User: The target is an RNA recognition motif domain-containing protein from Niveibacterium.

Target sequence: MSLWIANINPEATDDDIRELVRKYCGIEVPEIRREPGDGTRPAAQLIFPDVNNTVLQEFQKRLHGMFWKERTISVQIM

Starting minibinder: NNMSEEERDELAKRAVMIMYQRAATLAEEAGLAPPTPEQVSEALRELRREYRSMEDIKRIFERFLRRVGIRDPEKIEKAKERLERILSR

This is the structural model for those sequences.
């Protein structure tokens, strides 16, 4: 299971994403994989090998729809 | 092809995210809401169940676009072509 964040500010770094997750979810992200698509709505896959689906749903509730770095981010569990 | 089940599932997830990215752009241009988490989850389930080729991905993407409210045939066809190009990189 992983968490996907879409519509990320193109200037956001992996460290920015780690800080966001640390602040609002209280956890370190072990692995980030980028999916730029066509570059207009960059996404990132966050891999949590030791987090169950119930906890991921809580993370999704905390982050989805948040206005972060001038964009409203979308968060999915996959 | 000799793609493992794990590799195939990662491709499905990547495909769904690219579908979201294109649909959200088209929805914004049309004054529509972006795809919801439920719509994305449904598309992923369809891909996991039905995907065997790029044509299946495109069929599922067209269904996804229509559910979001994108009905213009020209926009749909261009979006499918763009999805294929991105996935092929």
């Amino acid at each position: 299971m992983s968490l996907w964040i879409a519509n990320i500010n193109p200037e956001a770094t992996d460290d920015d994403i780690r800080e966001l997750v640390r602040k609002y979810c209280g956890i370190e992200v072990p692995e980030i994989r980028r999916e730029p698509g066509d570059g207009t709505r960059p996404a990132a896959q966050l891999i949590f090998p030791d987090v169950n689906n119930t906890v991921l749903q809580e993370f999704q509730k905390r982050l989805h729809g948040m206005f972060w770095k001038e964009r409203t981010i979308s968060v999915q569990i996959m | 092809n000799n793609m493992s089940e794990e590799e195939r599932d990662e491709l499905a997830k990547r495909a769904v995210m690219i579908m979201y990215q294109r649909a959200a752009t088209l929805a914004e241009e049309a004054g529509l809401a972006p795809p919801t988490p439920e719509q994305v989850s449904e598309a992923l389930r369809e891909l996991r169940r039905e995907y065997r080729s790029m044509e299946d991905i495109k069929r599922i993407f067209e269904r996804f676009l229509r559910r979001v409210g994108i009905r213009d045939p020209e926009k749909i066809e261009k979006a499918k072509e763009r999805l294929e190009r991105i996935l092929s990189r």

All structures and outcomes here are computed predictions, plausible but untested by experiment.

What happens in the first round, with binder mutations M17K, Y20R and R89S?

Advisor: Predicted binding is greatly reduced. In the starting design, Met17 and Tyr20 of binder helix 1 lie on the target's strands, Met17 against Trp4, Ala6 and Ala43, and Tyr20 against Ala6 and Ser74. The binder's terminal Arg89 only grazes target Gly37. The variant has no reliable placement, perhaps because charges suit that largely nonpolar patch poorly.

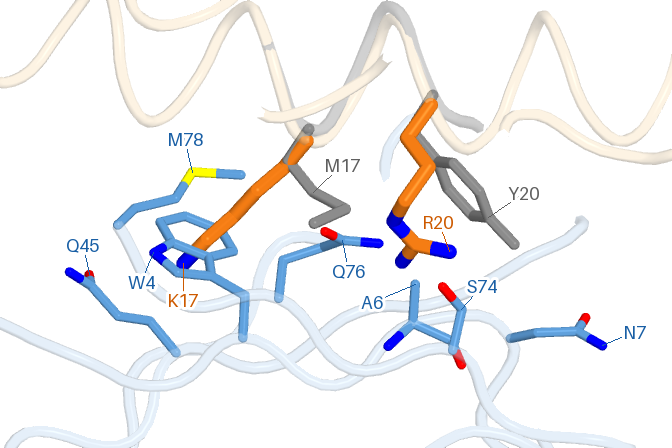
M17K and Y20R, overlaid on the earlier pose, with old side chains gray, new ones orange and target residues, including Trp4, Ala6 and Ser74, blue. Only one of the repeated predictions is pictured each time, with dashes for its possible hydrogen bonds; the description keeps to bonds found in a majority of the models.

User: What about R14N, R22Y and E28Y?

Advisor: These are predicted to be very harmful. Binder Arg14, Arg22 and Glu28, all in helix 1, form salt bridges with target Glu35, Asp38 and Arg41, respectively. Neutral replacements cannot keep those pairings, which may be why no dependable pose emerges.

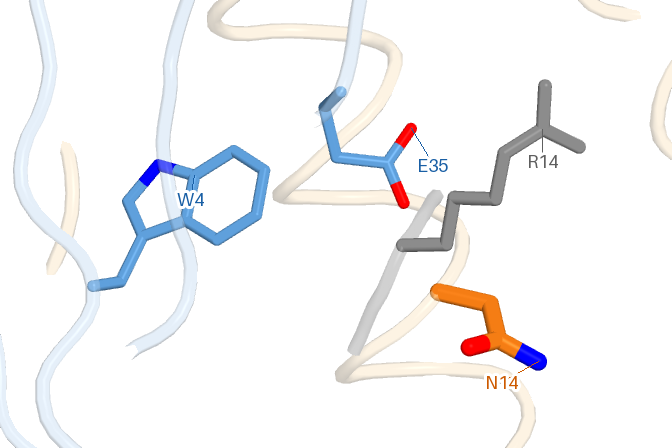
R14N beside target Trp4 and Glu35.

User: And T25D alone?

Advisor: Predicted binding is reduced. Binder Thr25 hydrogen-bonds to target Arg41. Aspartate forms a salt bridge there and a hydrogen bond to target Thr40, but sits near the target's negative Asp38. Binder Glu10 also loses its links to target Arg33 and Gln45. Repulsion and those losses may outweigh the gains.

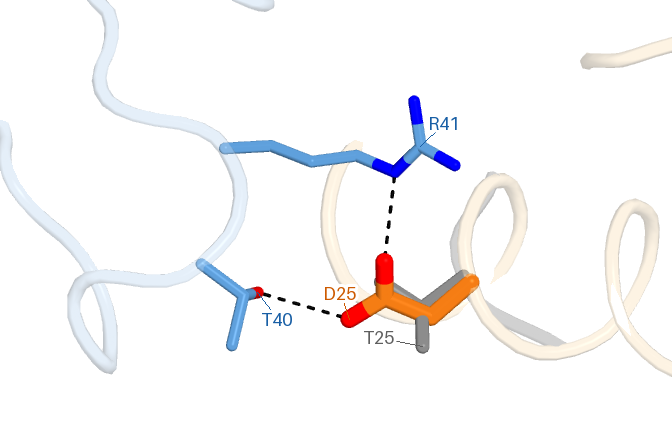
T25D with target Thr40 and Arg41.

User: How does I86A fare?

Advisor: It is predicted to be harmful. Ile86, in binder helix 4, rests against the target's loop at Gly37 and Asp38. Alanine makes no lasting contact, probably because it is too short.

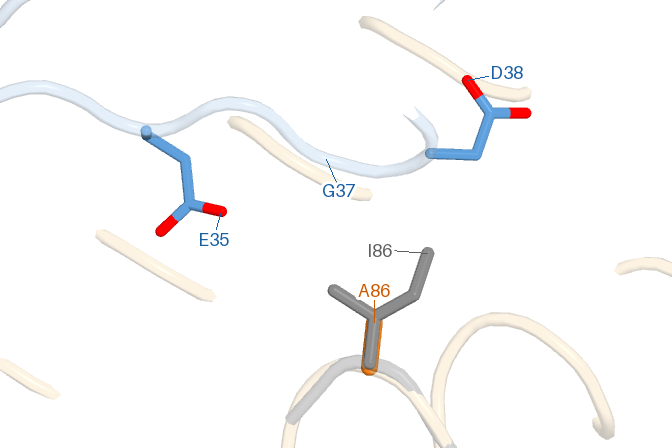
I86A near target Glu35, Gly37 and Asp38.

User: What do E10R, Q21D and A24L do?

Advisor: They sharply reduce predicted binding. In the incumbent, still the starting design, Glu10 pairs with target Arg33 and hydrogen-bonds to target Gln45. Binder Gln21 hydrogen-bonds to the backbone of target Glu35 and Arg41, and binder Ala24 nestles against that arginine. The variant cannot be placed reliably, and charge reversal, lost hydrogen bonds or crowding could each contribute.

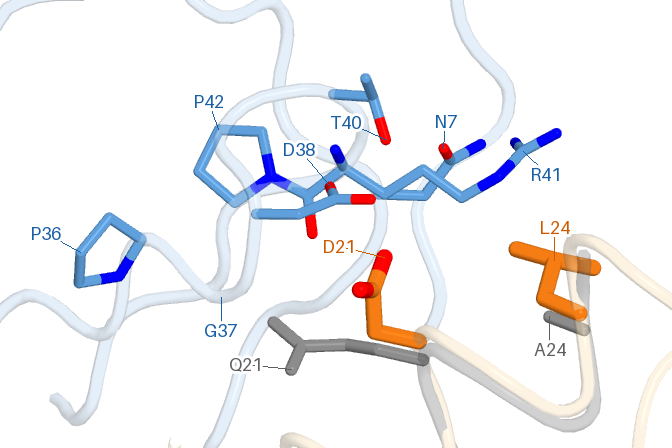
Q21D and A24L by target Asp38, Thr40 and Arg41.

User: What comes of A33P?

Advisor: It is predicted to be harmless, with no real gain, so the incumbent stays. Neither alanine nor proline at this binder loop position keeps contact with the target.

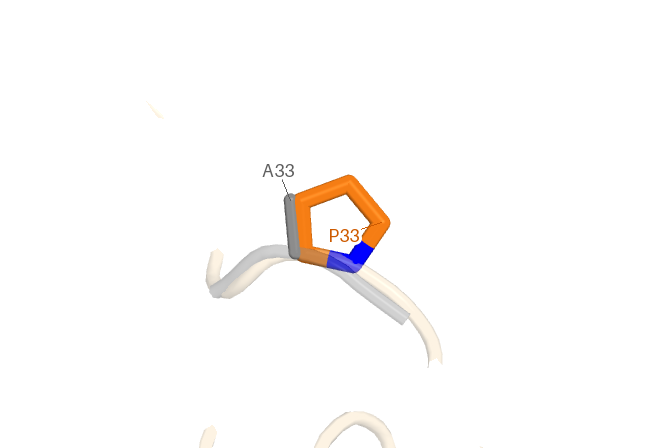
A33P, with no target residue close enough to draw.

User: How about R22E, R48H and R82N?

Advisor: Predicted binding is improved, and this becomes the incumbent. Binder Arg22 and helix 4's Arg82 both give up salt bridges to target Asp38, and the new Glu22 puts a like charge beside it. In binder helix 2, His48 loses the arginine's faint touch on target Met78. Binder Lys13 gains a hydrogen bond to that methionine's backbone, while binder Glu10 loses its bond to target Gln45 and binder Gln21 stops leaning on target Arg41. These contacts do not explain the gain.

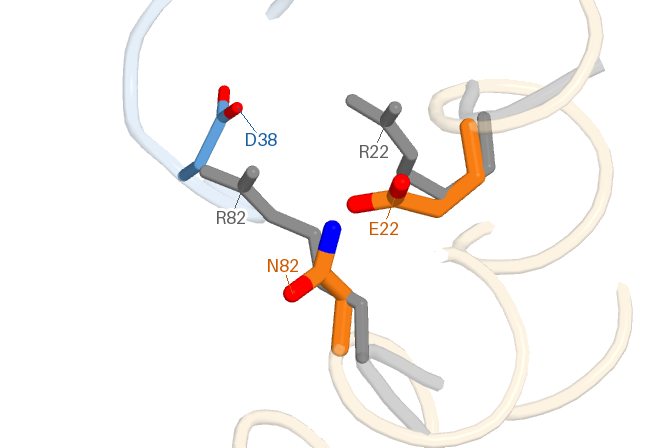
R22E and R82N near target Asp38.

User: From there, what about E10Y, E28Y and I86T?

Advisor: The trio is predicted to be strongly harmful. Binder Tyr10 lies against target Trp4, Arg33 and Gln45, and binder Tyr28 against target Arg41, but both glutamate salt bridges are gone. Binder Thr86 touches target Gly37 but no longer Asp38, and binder Ala24 loses its packing against target Arg41. Aromatic contact may be a poor substitute for charge pairing, though the effects cannot be separated.

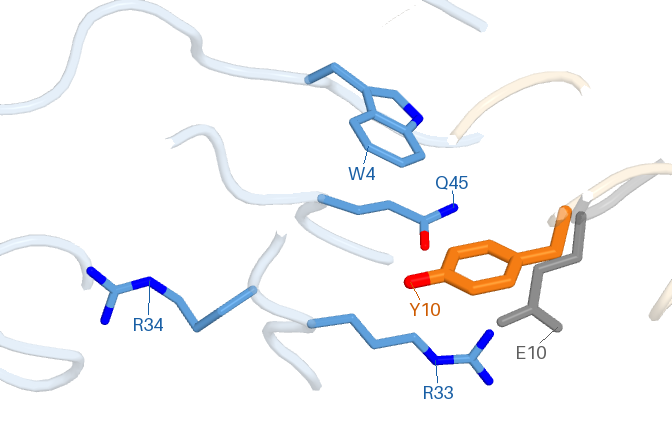
E10Y among target Trp4, Arg33 and Gln45.

User: What does K13F do?

Advisor: Predicted binding is greatly reduced. Lys13, in binder helix 1, lies against target Trp4 and Met78 and hydrogen-bonds to the latter's backbone. Phenylalanine yields no trustworthy pose. The site seems to favor a flexible chain with a polar tip over a rigid ring.

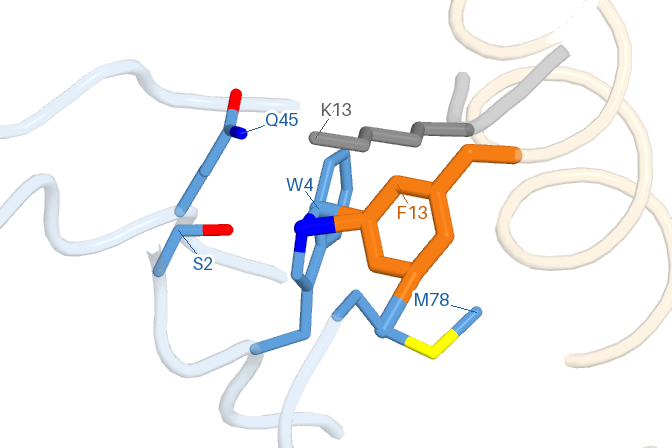
K13F beside target Trp4 and Met78.

User: And I18Q, Y20L and R89K?

Advisor: Together they are predicted to be very harmful. In the incumbent, Ile18 rests on target Glu35, Tyr20 covers target Ala6 and Ser74, and Arg89 brushes target Gly37. The variant's placement is uncertain. Leucine keeps binder position 20 hydrophobic, so the ring or its hydroxyl may matter, but the polar Gln18 could also be responsible.

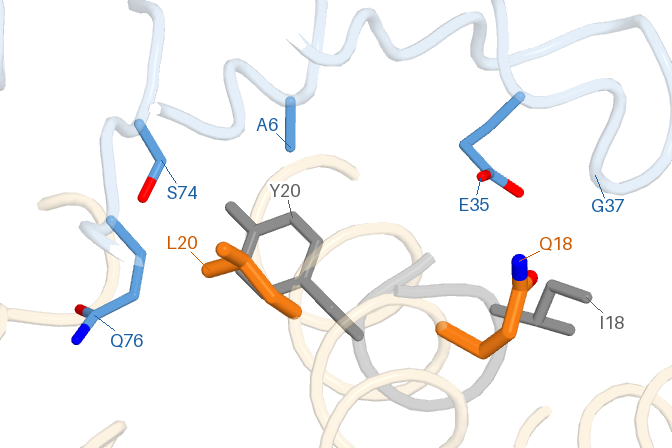
Y20L and I18Q with target Ala6, Glu35 and Ser74.

User: What happens with E10K, Y20I and P37Y?

Advisor: Predicted binding is much reduced, with no credible pose. Binder Lys10 would face target Arg33 with a like charge in place of a salt bridge. Binder Ile20 lacks the ring that covers target Ala6 and Ser74, and a bulky tyrosine replaces helix 2's Pro37, which sits against target His64. Any of these could hurt.

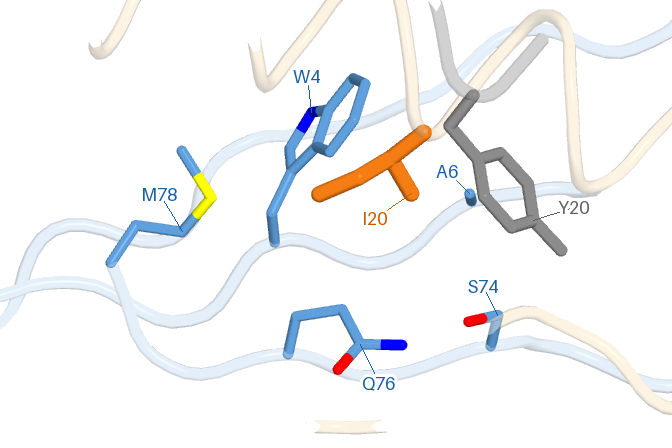
Y20I near target Ala6, Ser74 and Gln76.

User: How do M17E and L44F fare?

Advisor: The pair is predicted to be highly harmful. Binder Met17 covers target Trp4, Ala6 and Ala43, while helix 2's Leu44 meets target Met78. No pose is convincing afterward. Burying glutamate on a nonpolar patch is a plausible cost, though the larger phenylalanine may contribute.

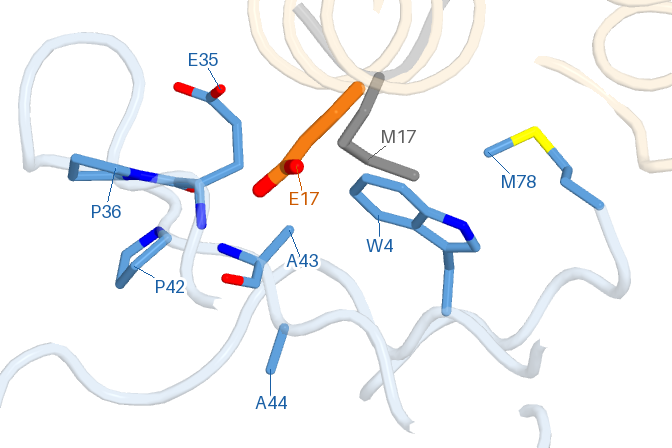
M17E, overlaid on the earlier pose, near target Trp4, Ala43 and Met78.

User: What about R89Y?

Advisor: Predicted binding is reduced. The binder's Arg89 only skims target Gly37, and tyrosine makes no stable contact. So small a change at the interface does not readily explain the loss.

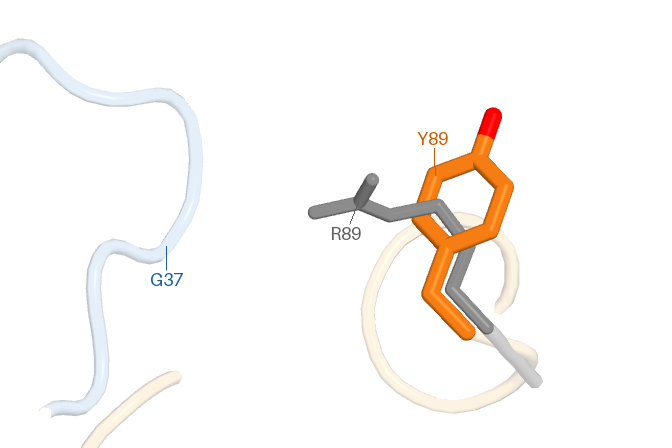
R89Y near target Gly37.

User: And V16F with L44F?

Advisor: They are predicted to be severely harmful. Binder Val16 and Leu44 both touch target Met78. Both phenylalanines keep that contact and reach target Gln76, with Phe16 also meeting target Trp4, but the binder shifts. Despite new contacts elsewhere, its Glu10 loses target Arg33, and its Lys13 loses target Trp4 and the backbone bond to Met78. The rings together seem too bulky for the original fit.

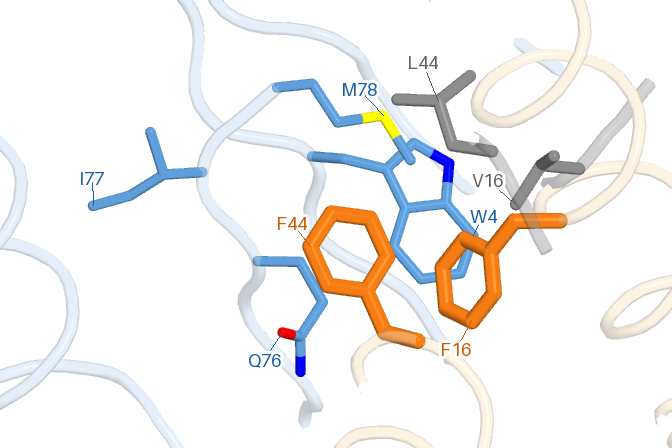
V16F and L44F around target Trp4, Gln76 and Met78.

User: What follows from I18Y and P37L?

Advisor: A large reduction in predicted binding. The incumbent's Ile18 lies on target Glu35 and its Pro37 on target His64. With larger residues at both, the binder has no well-defined position. Crowding is possible, as is losing proline's rigidity near the start of helix 2.

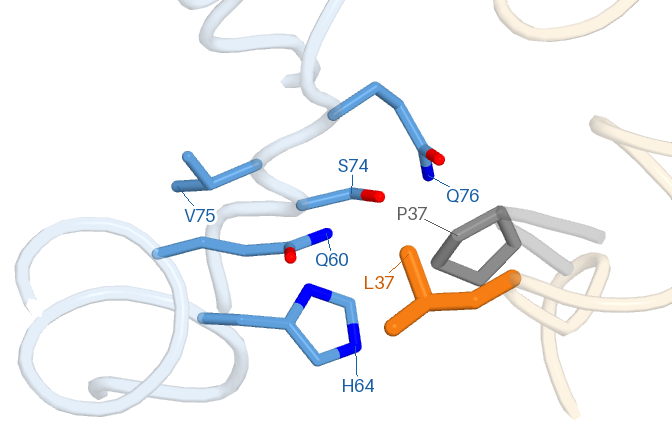
P37L near target Gln60 and His64.

User: How about A12I and E22R?

Advisor: These are predicted to be helpful, and both are carried forward. Restoring binder Arg22 replaces a like-charge encounter with a salt bridge to target Asp38. Binder Met17 adds contact with target Met78, and binder Gln21 again leans on target Arg41. Binder position 12, in helix 1, stays off the target either way. The restored pairing is an appealing explanation, but the round does not isolate it.

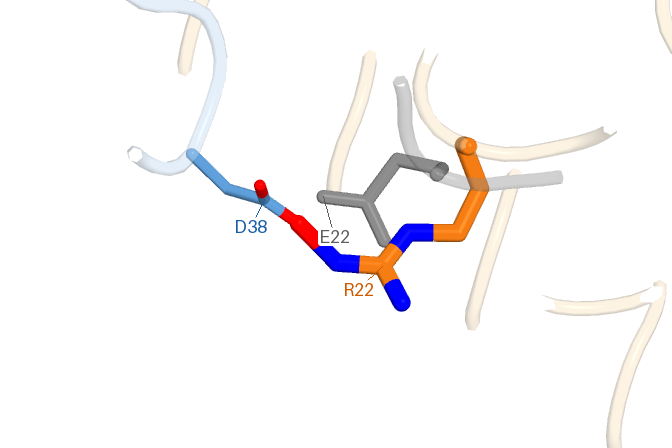
E22R beside target Asp38.

User: What does M17W do?

Advisor: It greatly reduces predicted binding. Tryptophan keeps the methionine's contacts with target Trp4, Ala6 and Ala43, but trades Met78 for Glu35 and Arg41. Binder Arg14 and Ile18 stop packing against target Glu35, and binder Gln21 switches a backbone hydrogen bond from that residue to target Asp38. Given the earlier lysine and glutamate variants, the site appears to suit something both nonpolar and slender.

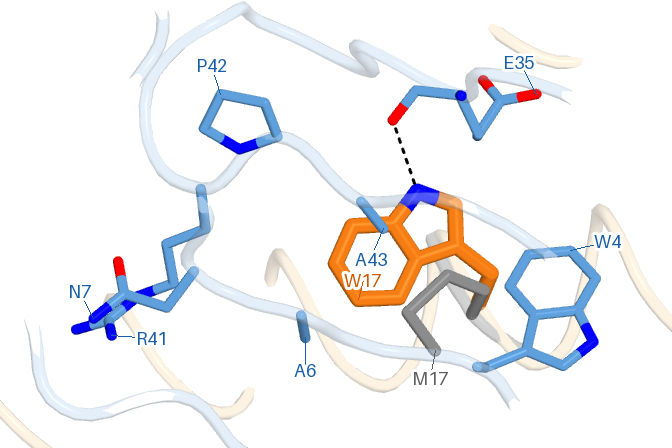
M17W among target Trp4, Ala6, Glu35, Arg41 and Ala43.

User: And I12A with N82R?

Advisor: The two reversions are predicted to be harmful. Binder Arg82 regains a salt bridge with target Asp38, which the asparagine hardly reaches, and binder position 12 remains out of contact. The contacts do not account for the loss. Ile12 might support the binder's fold, or a second arginine by target Asp38 might be unfavorable.

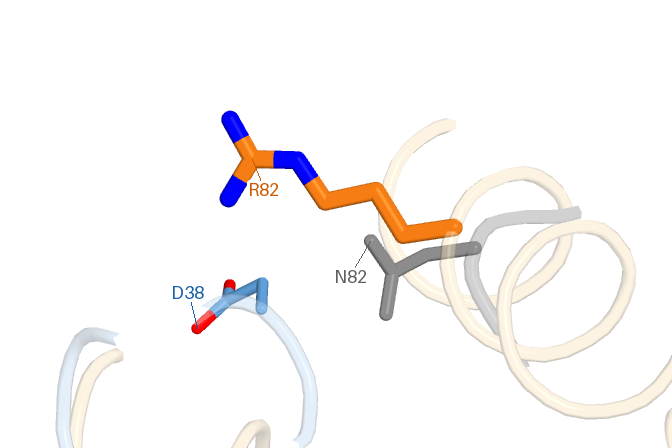
N82R beside target Asp38.

User: What about P34E?

Advisor: Predicted binding is improved, making this the incumbent. Binder Pro34, in a loop, has no sustained target contact, whereas glutamate forms a salt bridge with target Arg41, joining binder Glu28. That pairing probably drives the gain, although binder Arg14 loses its packing on target Glu35 while keeping the salt bridge.

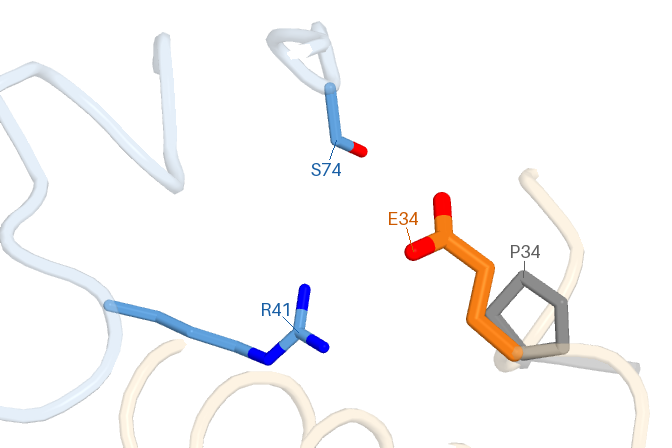
P34E with target Arg41 and Ser74.

User: Which design is best overall, and what does this target want?

Advisor: The best carries A12I, P34E, R48H and R82N. Its predicted binding is greatly improved over the start, and its interface is modelled with confidence.

Final sequence: NNMSEEERDELIKRAVMIMYQRAATLAEEAGLAEPTPEQVSEALRELHREYRSMEDIKRIFERFLRRVGIRDPEKIEKAKENLERILSR

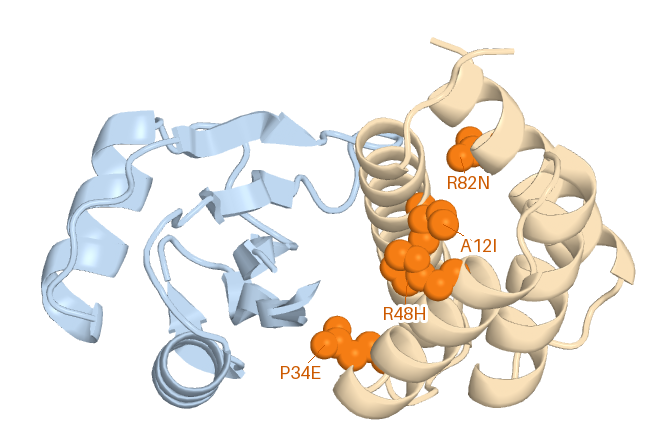
The final complex, with the target pale blue, the binder pale orange and side chains that differ from the start as orange spheres.

The predictions favor a close fit of binder helix 1 on the target's strands. Slender, nonpolar Met17 covers target Trp4, Ala6, Ala43 and Met78, and flexible Lys13 reaches the backbone of that methionine. Binder Tyr20 offers a ring and hydroxyl to target Ala6 and Ser74. Modest aliphatic side chains complete the fit, with binder Val16 and Leu44 on target Met78, Val40 on target Gln76, Ile18 on target Glu35 and Ile86 on target Gly37 and Asp38.

Around this patch, they favor complementary charges: binder Glu10 for target Arg33, Arg14 for target Glu35, Arg22 for target Asp38, and both Glu28 and Glu34 for target Arg41. Neutral, polar binder Gln21 and Thr25 hydrogen-bond to the loop around that arginine, with small Ala24 alongside.

They disfavor bulky rings at binder positions 13 and 17, aspartate at 25, alanine at 86 and tyrosine at 89. With less certainty, since these mutations come in groups, they also disfavor charge at 17, rings at 16 and 44, and replacing Glu10, Tyr20 or Glu28. An added salt bridge or extra contact does not by itself ensure better predicted binding.